Editing a minibinder against a Nonomuraea protein

The target is the CATRA-Associated Small Protein domain-containing protein from Nonomuraea.

Target sequence: MDRARAVTILRAISGYQLSEGRWARVDRALRALEEAARSGDQRAAALAVRDLDLVGPVRLRNRHGDPPRRPIPEETRERLNRLVVEFEEREPAEDG

Starting binder, the first template: NRFIRRFRRLYRRLYRRYRRIEEEGLFEDEYLTEFVRDAIEEFVNLVADYDDYIDEEALYDLILDAYRRNGYNPRGLLQFIRFLYRKIMQ

Predicted starting complex, target first:
């Protein structure tokens, strides 16, 4: 799994404006990533990162009005921040 | 039937794009993720043009969940989209 790409995806999420339902999907994927990282399951981690990339804002017509969009919920932000730190703290690299 | 023609055109284009990804070895997550999102978005938007009562976000998420449960298989995604098209047509 590419940790640099994972960090890029995670950082993009902090600026999303999503419906409450889609934030629940984001949070579920973040929890899956936490579990994968804790268990050392690299395949599960890669799939969770893919899910996070897939769950972002979508371009749908939503003819019956969009649900209210909200910034990242506080609990989700805390989880996101922990994950960003964790993935940035892997082995030091000499290239900057 | 306009819906049928639009779906055939969409499906052919998506299949051609999938084949290019497969043949050129473009299995990088970025290209595959973009294909998957585009395929689902285009199909849901097509259905929405003909069904004013569809919940587009719910349909998008249903298809995405099927893709995930089927092991993130892009060919399986296209097969599922075709399956849903057939259900709409019955």
């Amino acid at each position: 799994m590419d940790r640099a790409r994972a960090v890029t995806i995670l950082r993009a999420i902090s600026g999303y404006q999503l419906s409450e339902g889609r934030w629940a999907r984001v949070d579920r994927a973040l929890r899956a990533l936490e579990e994968a990282a804790r268990s050392g399951d690299q395949r599960a981690a890669a799939l969770a990162v893919r899910d996070l990339d897939l769950v972002g804002p979508v371009r749908l017509r939503n003819r019956h009005g969009d649900p209210p969009r909200r910034p990242i919920p506080e609990e989700t932000r805390e989880r996101l921040n922990r994950l960003v730190v964790e993935f940035e703290e892997r082995e030091p690299a000499e290239d900057g | 039937n306009r819906f049928i023609r639009r779906f055939r055109r969409l499906y052919r284009r998506l299949y051609r794009r999938y084949r290019r990804i497969e043949e050129e070895g473009l299995f990088e997550d970025e290209y595959l993720t973009e294909f998957v999102r585009d395929a689902i978005e285009e199909f849901v938007n097509l259905v929405a043009d003909y069904d004013d009562y569809i919940d587009e976000e719910a349909l998008y998420d249903l298809i995405l969940d099927a893709y995930r449960r089927n092991g993130y298989n892009p060919r399986g995604l296209l097969q599922f989209i075709r399956f849903l098209y057939r259900k709409i047509m019955q």

All structures and binding changes here are computed rather than measured, and reflect how a model judges each variant's predicted interface.

Design 1 makes the binder edits Tyr53Met and Arg68Lys. Tyr53, in a loop, grazes target His64, while Arg68, on helix 3, forms a salt bridge with target Asp51. Predicted binding is essentially unchanged, so the template stays. Met53 only brushes target Arg63, and Lys68 keeps the bridge, suggesting that either positive side chain serves.

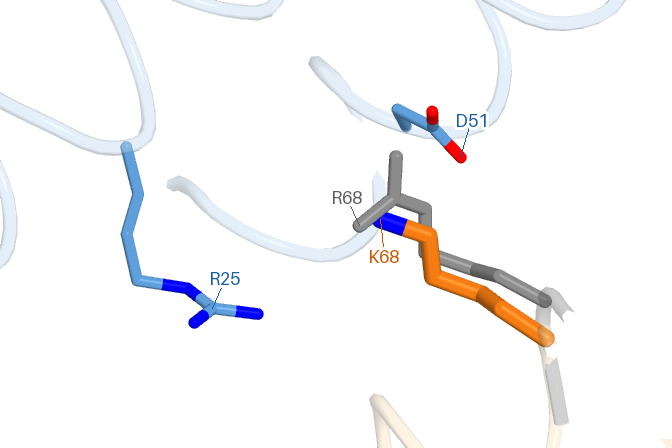
Arg68Lys beside target Arg25 and Asp51, with the old side chain gray, the new one orange and target residues blue. Here and below, any dashes link polar atoms that lie close in one sampled model; a bond that most other predictions lack is treated as absent in the text.

Design 2 combines Arg37Lys on helix 2 with Glu56Asn on helix 3. Arg37 hydrogen-bonds to the target backbone at Leu54 and Pro57, and Glu56 contacts target Leu60 and Asn62. Predicted binding is stronger, and this becomes the template. Lys37 bonds to the target backbone at Asp53 and Pro57, while Asn56 bonds to target Arg63 and the backbone of Arg61. Shorter side chains may fit these sites better, though neither edit is tested alone.

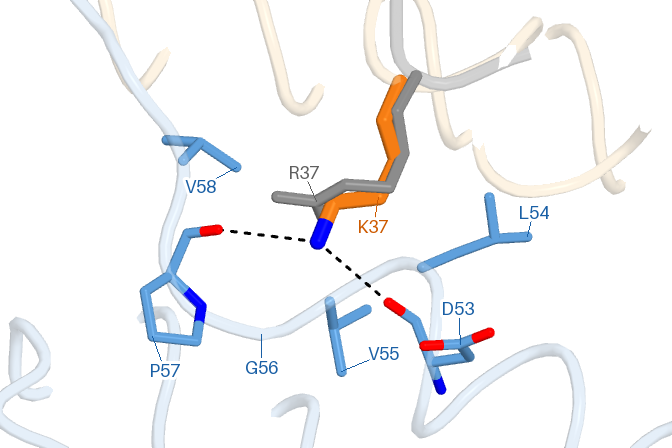
Arg37Lys beside the target stretch from Asp53 to Val58.

Design 3 introduces Glu28Lys, Asn56Glu, Tyr60Lys and Asp61His. Glu28 has no lasting contact, and Asn56 makes the bonds just described. On helix 3, Tyr60 rests against target Val58 and Leu60, and Asp61 pairs with target Arg22 and Arg25. Predicted binding is far weaker. The binder cannot be placed reliably, so its contacts are unknown, but losing an aromatic ring and an acid that faces arginines plausibly hurts.

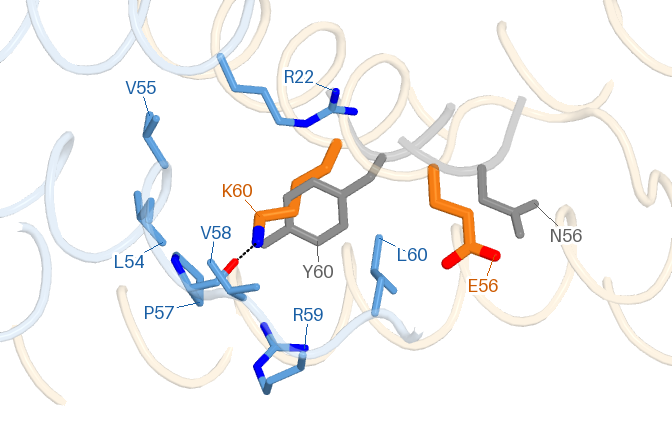
Asn56Glu and Tyr60Lys near target Arg22, Val58 and Leu60.

Design 4 shortens two acids with Glu41Asp and Glu57Asp. Glu41, on helix 2, lies along target Val58, Arg59 and Leu60 and pairs with that arginine; Glu57, on helix 3, touches target Ser19 and Arg22. The result is much weaker predicted binding. Both aspartates keep a hydrogen bond, but Asp41 loses the salt bridge and hydrophobic contacts, and Asp57 leaves target Arg22. Since charge is conserved, reach probably matters at one or both positions.

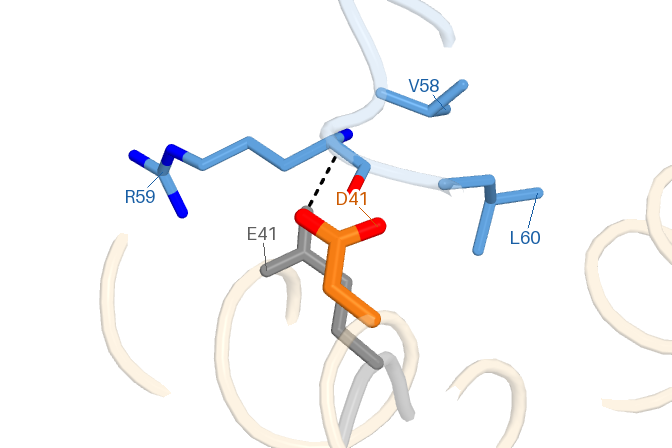
Glu41Asp beside target Val58, Arg59 and Leu60.

Design 5 carries Thr33Asn, Asn45Tyr, Tyr67Phe and Tyr72Arg. On helix 2, Thr33 touches target Asp53 and Leu54, and Asn45 bonds to the target backbone at Arg59 and Arg61. Tyr67 skims target Leu54, while the loop residue Tyr72 covers target Leu47, Arg50 and Leu54. Predicted binding weakens. Asn33 adds hydrogen bonds and Phe67 changes little, but Tyr45 loses the bond to target Arg61, and Arg72 trades its packing for a bridge to target Asp51. The losses may outweigh the gains.

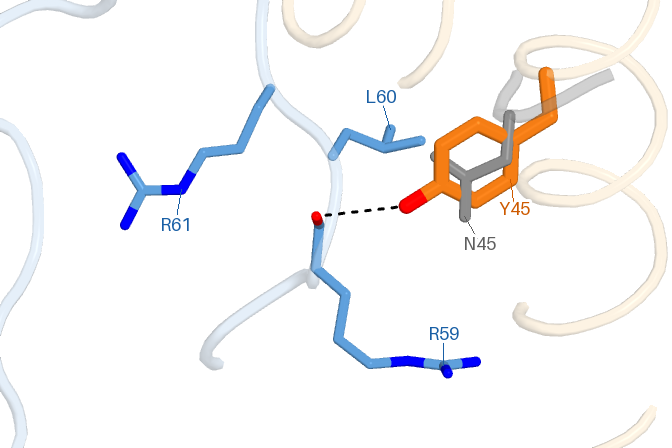
Asn45Tyr beside target Arg59, Leu60 and Arg61.

Design 6 tries Glu28Trp and Tyr60Trp. Glu28 sits in a loop with no regular partner, whereas Tyr60 meets target Val58 and Leu60. Predicted binding is weaker. Trp28 finds no partner either, Trp60 retains only target Leu60, and binder Lys37 and Glu41 each lose a bond to the target backbone. The larger ring may displace the target loop.

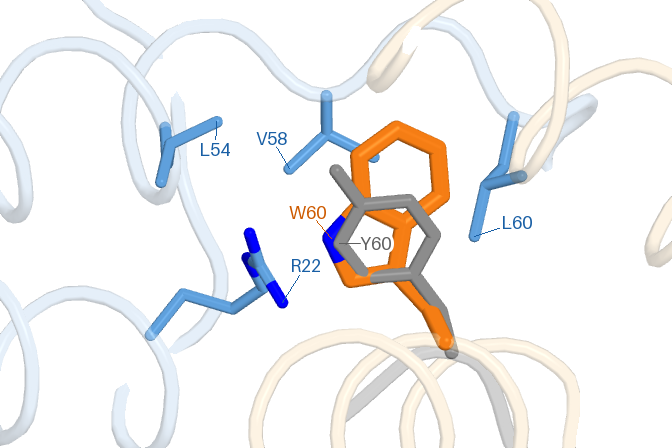
Tyr60Trp among target Arg22, Leu54, Val58 and Leu60.

Design 7 pairs Thr33Ser with Lys37Leu. Thr33 lies against target Asp53 and Leu54, and Lys37 bonds to the backbone of target Asp53 and Pro57. Predicted binding weakens sharply. Ser33 exchanges its packing for a hydrogen bond to target Asp53. Leu37 still touches target Leu54, but its side chain cannot donate hydrogen bonds, which is probably part of the cost.

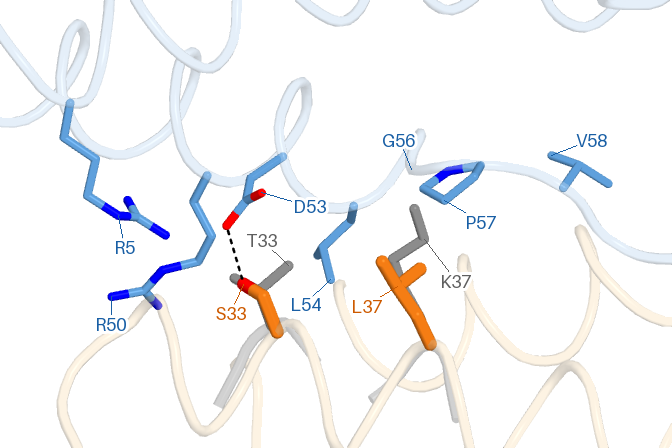
Lys37Leu and Thr33Ser near target Asp53, Leu54 and Pro57.

Design 8 changes only that backbone-binding lysine, with Lys37Ser. Predicted binding is far weaker than the template's. Ser37 scarcely reaches target Leu54 and makes neither backbone bond. Serine can donate a hydrogen bond, so the position appears to need length as well as polarity.

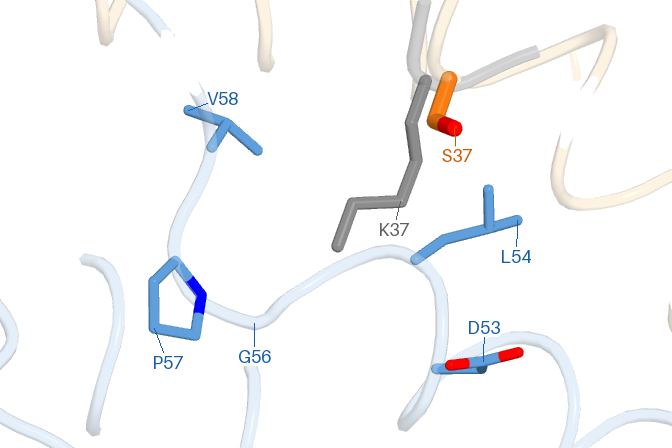
Lys37Ser near target Asp53, Leu54 and Pro57.

Design 9 makes Glu30Tyr and Leu64Phe. Glu30, on helix 2, forms a salt bridge with target Arg5, and Leu64, on helix 3, touches target Leu54. Predicted binding holds level, and the template is retained. Tyr30 leans on target Arg5 without the bridge, while Phe64 spreads across target Asp51, Leu54 and Val55. There seems to be room for a ring here, but no clear reward.

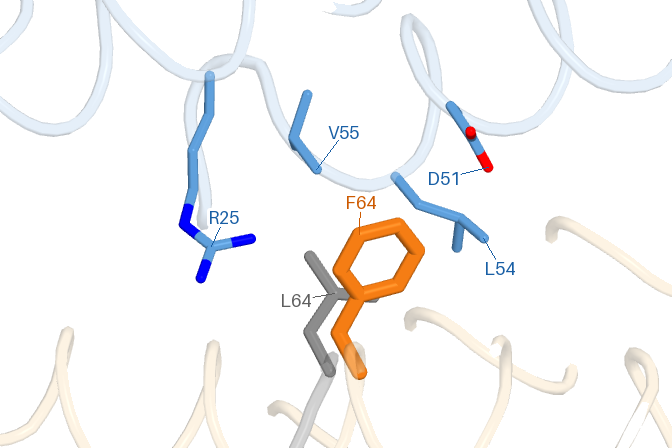
Leu64Phe among target Arg25, Asp51, Leu54 and Val55.

Design 10 brings together Ala48Asp, Asp52Gln, Glu57Tyr and Tyr72Glu. The backbones of Ala48 and Asp52 bond to target Arg63, Glu57 contacts target Ser19 and Arg22, and Tyr72 covers the target helix around Arg50. Much weaker binding is predicted. Asp48 bridges to target Arg61 and Arg63, Glu72 bridges to target Arg50, and Tyr57 moves onto target Val58 and Leu60. However, Gln52 only grazes target Arg63, binder Asn56 loses that arginine, and the ring at binder position 72 is gone. New salt bridges apparently cannot repay these losses.

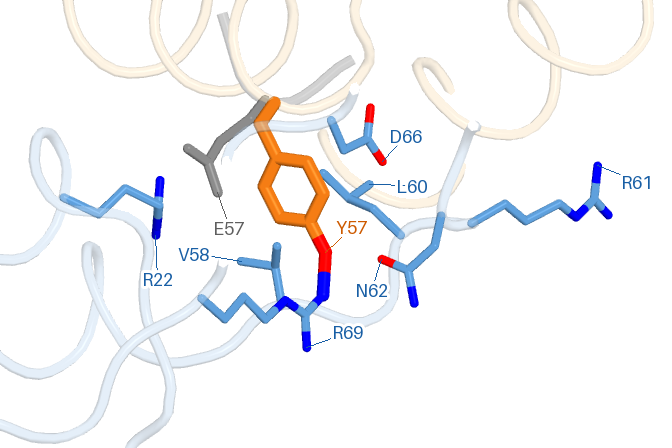
Glu57Tyr near target Arg22, Val58, Leu60, Asn62 and Arg69.

Design 11 tests Asp38Glu and Asp51Thr. Asp38, on helix 2, pairs with target Arg59, and the binder's own Asp51, in a loop, bonds through its backbone to target Arg63. Predicted binding is about the same, so neither edit is kept. Both contacts survive, as might be expected when an acid replaces an acid and a backbone bond needs no particular side chain.

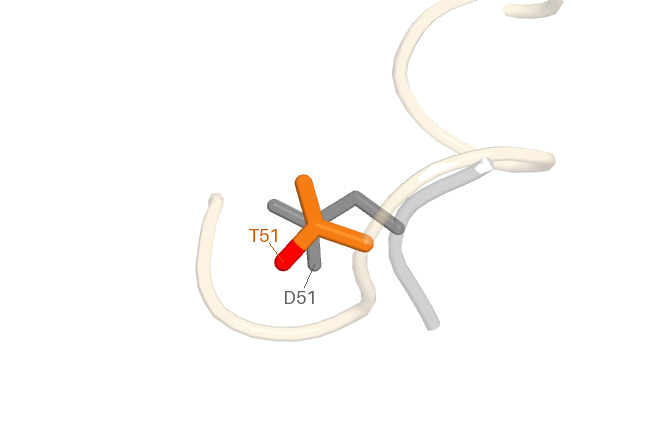
Asp51Thr, with no target residue near enough to draw.

Design 12 isolates Glu30Tyr, replacing the acid that pairs with target Arg5. There is no appreciable change in predicted binding, and the template stands. Tyr30 hardly touches the arginine, so that salt bridge appears dispensable.

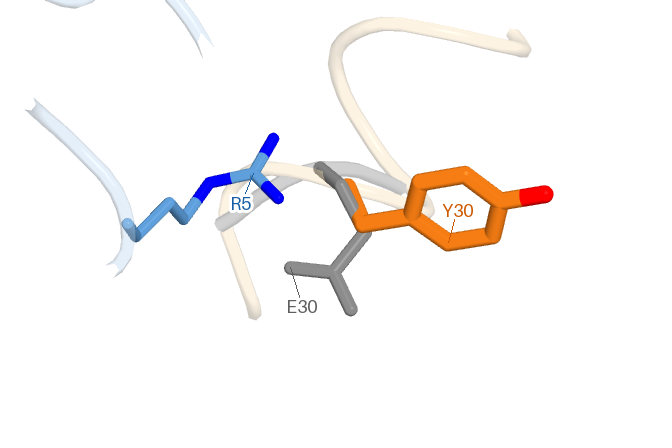
Glu30Tyr beside target Arg5.

Design 13 makes Phe27Asp at a loop position with no persistent target contact. Predicted binding stays level, and the edit is dropped. Asp27 also lacks a partner, which probably explains why such a large chemical change matters so little.

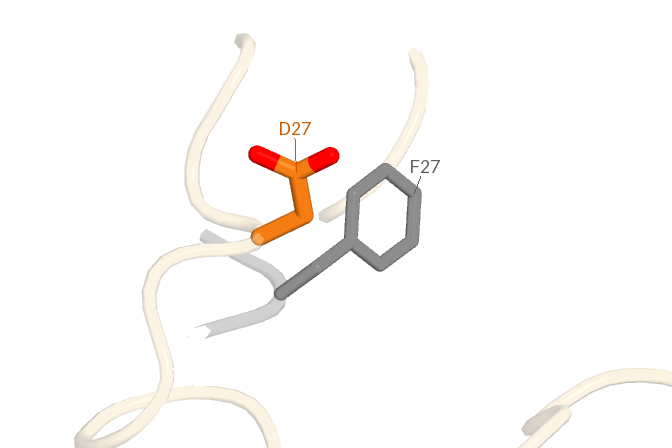
Phe27Asp, with no target residue near enough to draw.

Design 14 uses Lys37Tyr to replace the amine that bonds to the backbone of target Asp53 and Pro57. Predicted binding becomes far weaker. No dependable arrangement of the complex emerges, but a rigid ring is plausibly a poor substitute for a flexible, positive side chain reaching toward backbone oxygens.

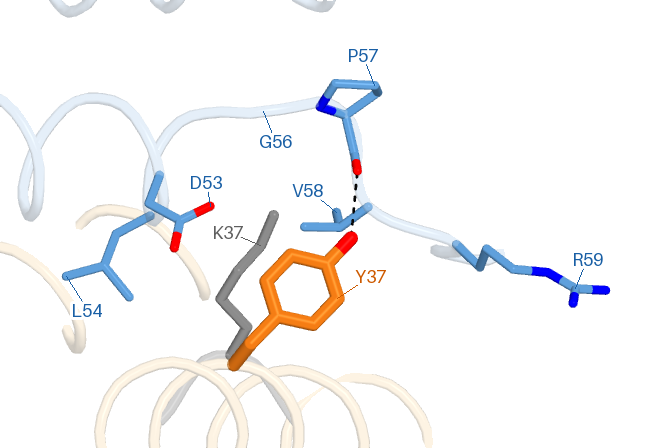
Lys37Tyr near target Asp53, Leu54, Pro57 and Val58.

Design 15 combines Glu30His, Glu41Leu, Asn45Leu and Asp51Tyr. Glu30 pairs with target Arg5, Glu41 and Asn45 bond to the target backbone around Arg59, and binder Asp51 contacts target Arg63. Predicted binding comes out weaker. His30 still meets target Arg5, Tyr51 loses contact, and both leucines touch target Leu60 without hydrogen bonding. Hydrophobic contact alone seems insufficient for this target loop, although the edits cannot be separated.

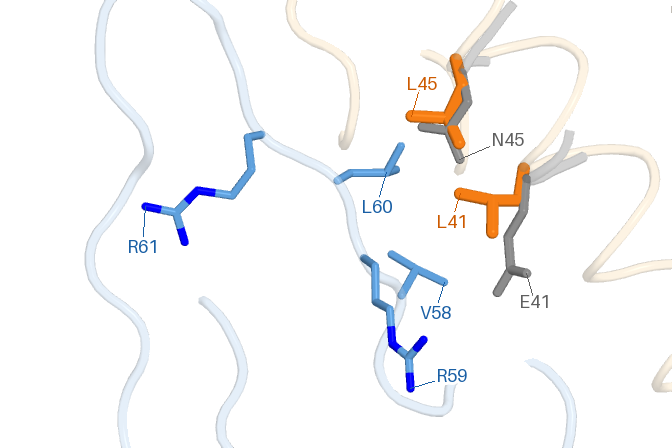
Glu41Leu and Asn45Leu along target Val58 to Arg61.

Design 16 makes Pro74Glu on helix 4, where the proline has no regular target partner. Stronger binding is predicted, and this becomes the template. Glu74 forms a salt bridge with target Arg50, and binder Tyr67 gains a hydrogen bond to the same residue. Surrounding that arginine more fully probably explains the gain, though removing proline may also alter the local backbone.

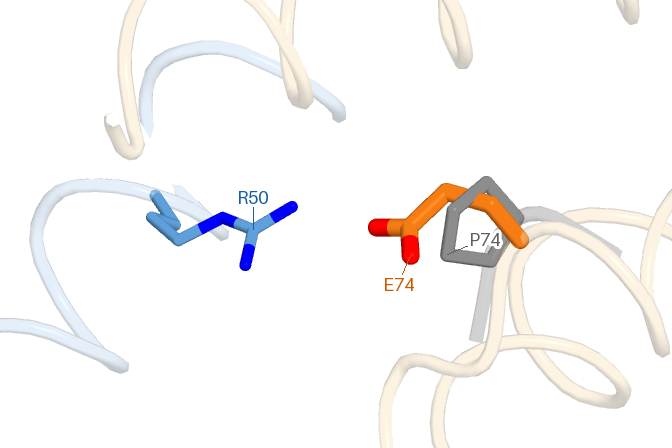
Pro74Glu beside target Arg50.

Design 17 applies Tyr53Gln, Asn56Trp, Tyr60Ala and Tyr72Phe. Tyr53 has no lasting contact, while Asn56 bonds to target Arg61 and Arg63. Tyr60 covers target Val58 and Leu60 and bonds to the backbone of target Leu54, and Tyr72 bonds to target Asp51. Predicted binding is much weaker. All those hydrogen bonds disappear, and Ala60 is too small to preserve the packing. The combined loss is the likely cause.

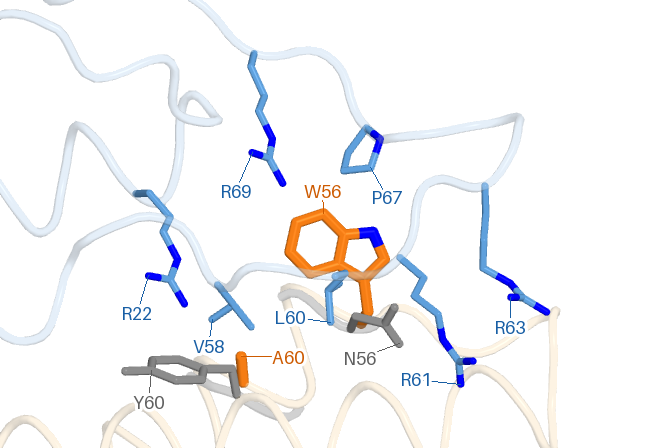
Asn56Trp and Tyr60Ala near target Val58, Leu60, Arg61 and Arg63.

Design 18 makes Asp29Glu, Glu34Arg and Asp38Glu on helix 2, plus Asp51Thr. Asp29 pairs with target Arg50, Glu34 and Asp38 have no stable contacts in this template, and the backbone of binder Asp51 bonds to target Arg63. Predicted binding strengthens, and all four edits enter the template. The new residues have the same partners as the old, so the contacts do not explain the gain. Asp38Glu and Asp51Thr were neutral together in design 11, which hints at the other two edits, but that was on a different template.

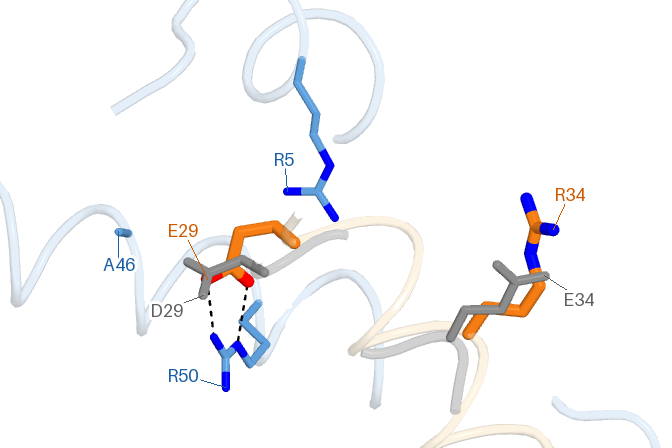
Asp29Glu and Glu34Arg with target Arg5, Ala46 and Arg50.

Design 19 introduces Thr33Asn, Glu74Leu, Gln79Ile and Lys87Ile. Thr33 touches target Asp53 and Leu54, Glu74 pairs with target Arg50, and Gln79 and Lys87, on helix 4, have no regular partners. Predicted binding is weaker. Asn33 hydrogen-bonds to target Asp53, while Leu74 and both isoleucines make no lasting contact. Losing the bridge to target Arg50 is a plausible cause, though Thr33Asn was also present in the weaker design 5.

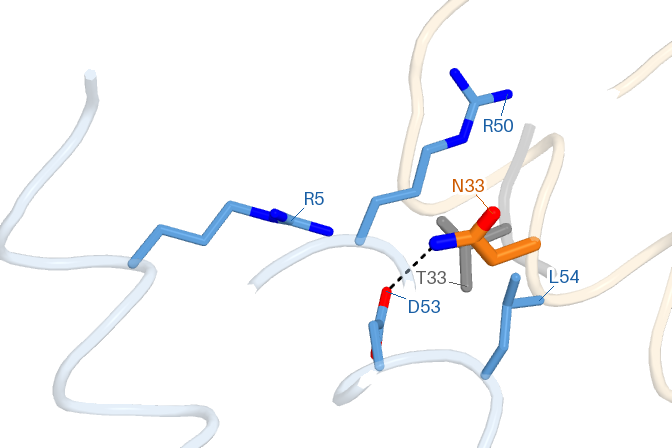
Thr33Asn near target Arg50, Asp53 and Leu54.

The best overall is design 18, which carries Asp29Glu, Glu34Arg, Arg37Lys, Asp38Glu, Asp51Thr, Glu56Asn and Pro74Glu. Its predicted binding is far stronger than the starting binder's, and its interface is modelled with confidence.

Its sequence: NRFIRRFRRLYRRLYRRYRRIEEEGLFEEEYLTRFVKEAIEEFVNLVADYTDYIDNEALYDLILDAYRRNGYNERGLLQFIRFLYRKIMQ

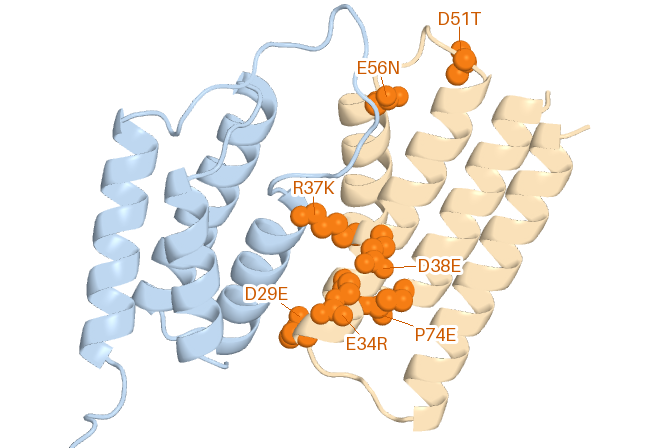
The final complex, with the target pale blue, the binder pale orange and side chains that differ from the start as orange spheres.

The predictions favor a binder that holds the target loop from Pro57 to Arg63 through hydrogen bonds, largely to its backbone. The clearest preference is at binder position 37, for a long, flexible, positive donor such as lysine. Binder Glu41, Asn45 and Asn56 continue this hold, although their support comes from combined edits. Beside them, binder Tyr60 covers target Val58 and Leu60, and binder Thr33, Val36 and Leu64 surround target Leu54.

The predictions also favor well-placed acids facing the target's arginines: binder Glu29 and Glu74 at target Arg50, and binder Asp61 and Asp65 at the patch formed by target Arg22 and Arg25. Binder Tyr72 supplies both a packing ring and a hydrogen bond to target Asp51. Binder positions 27, 30, 64 and 68 tolerate the edits tried.

For strong predicted binding, avoid small, hydrophobic or aromatic residues at binder position 37. Be wary of shortening binder Glu41, replacing the loop-binding asparagines, or giving up Tyr60 or Tyr72, even when the exchange offers a new salt bridge.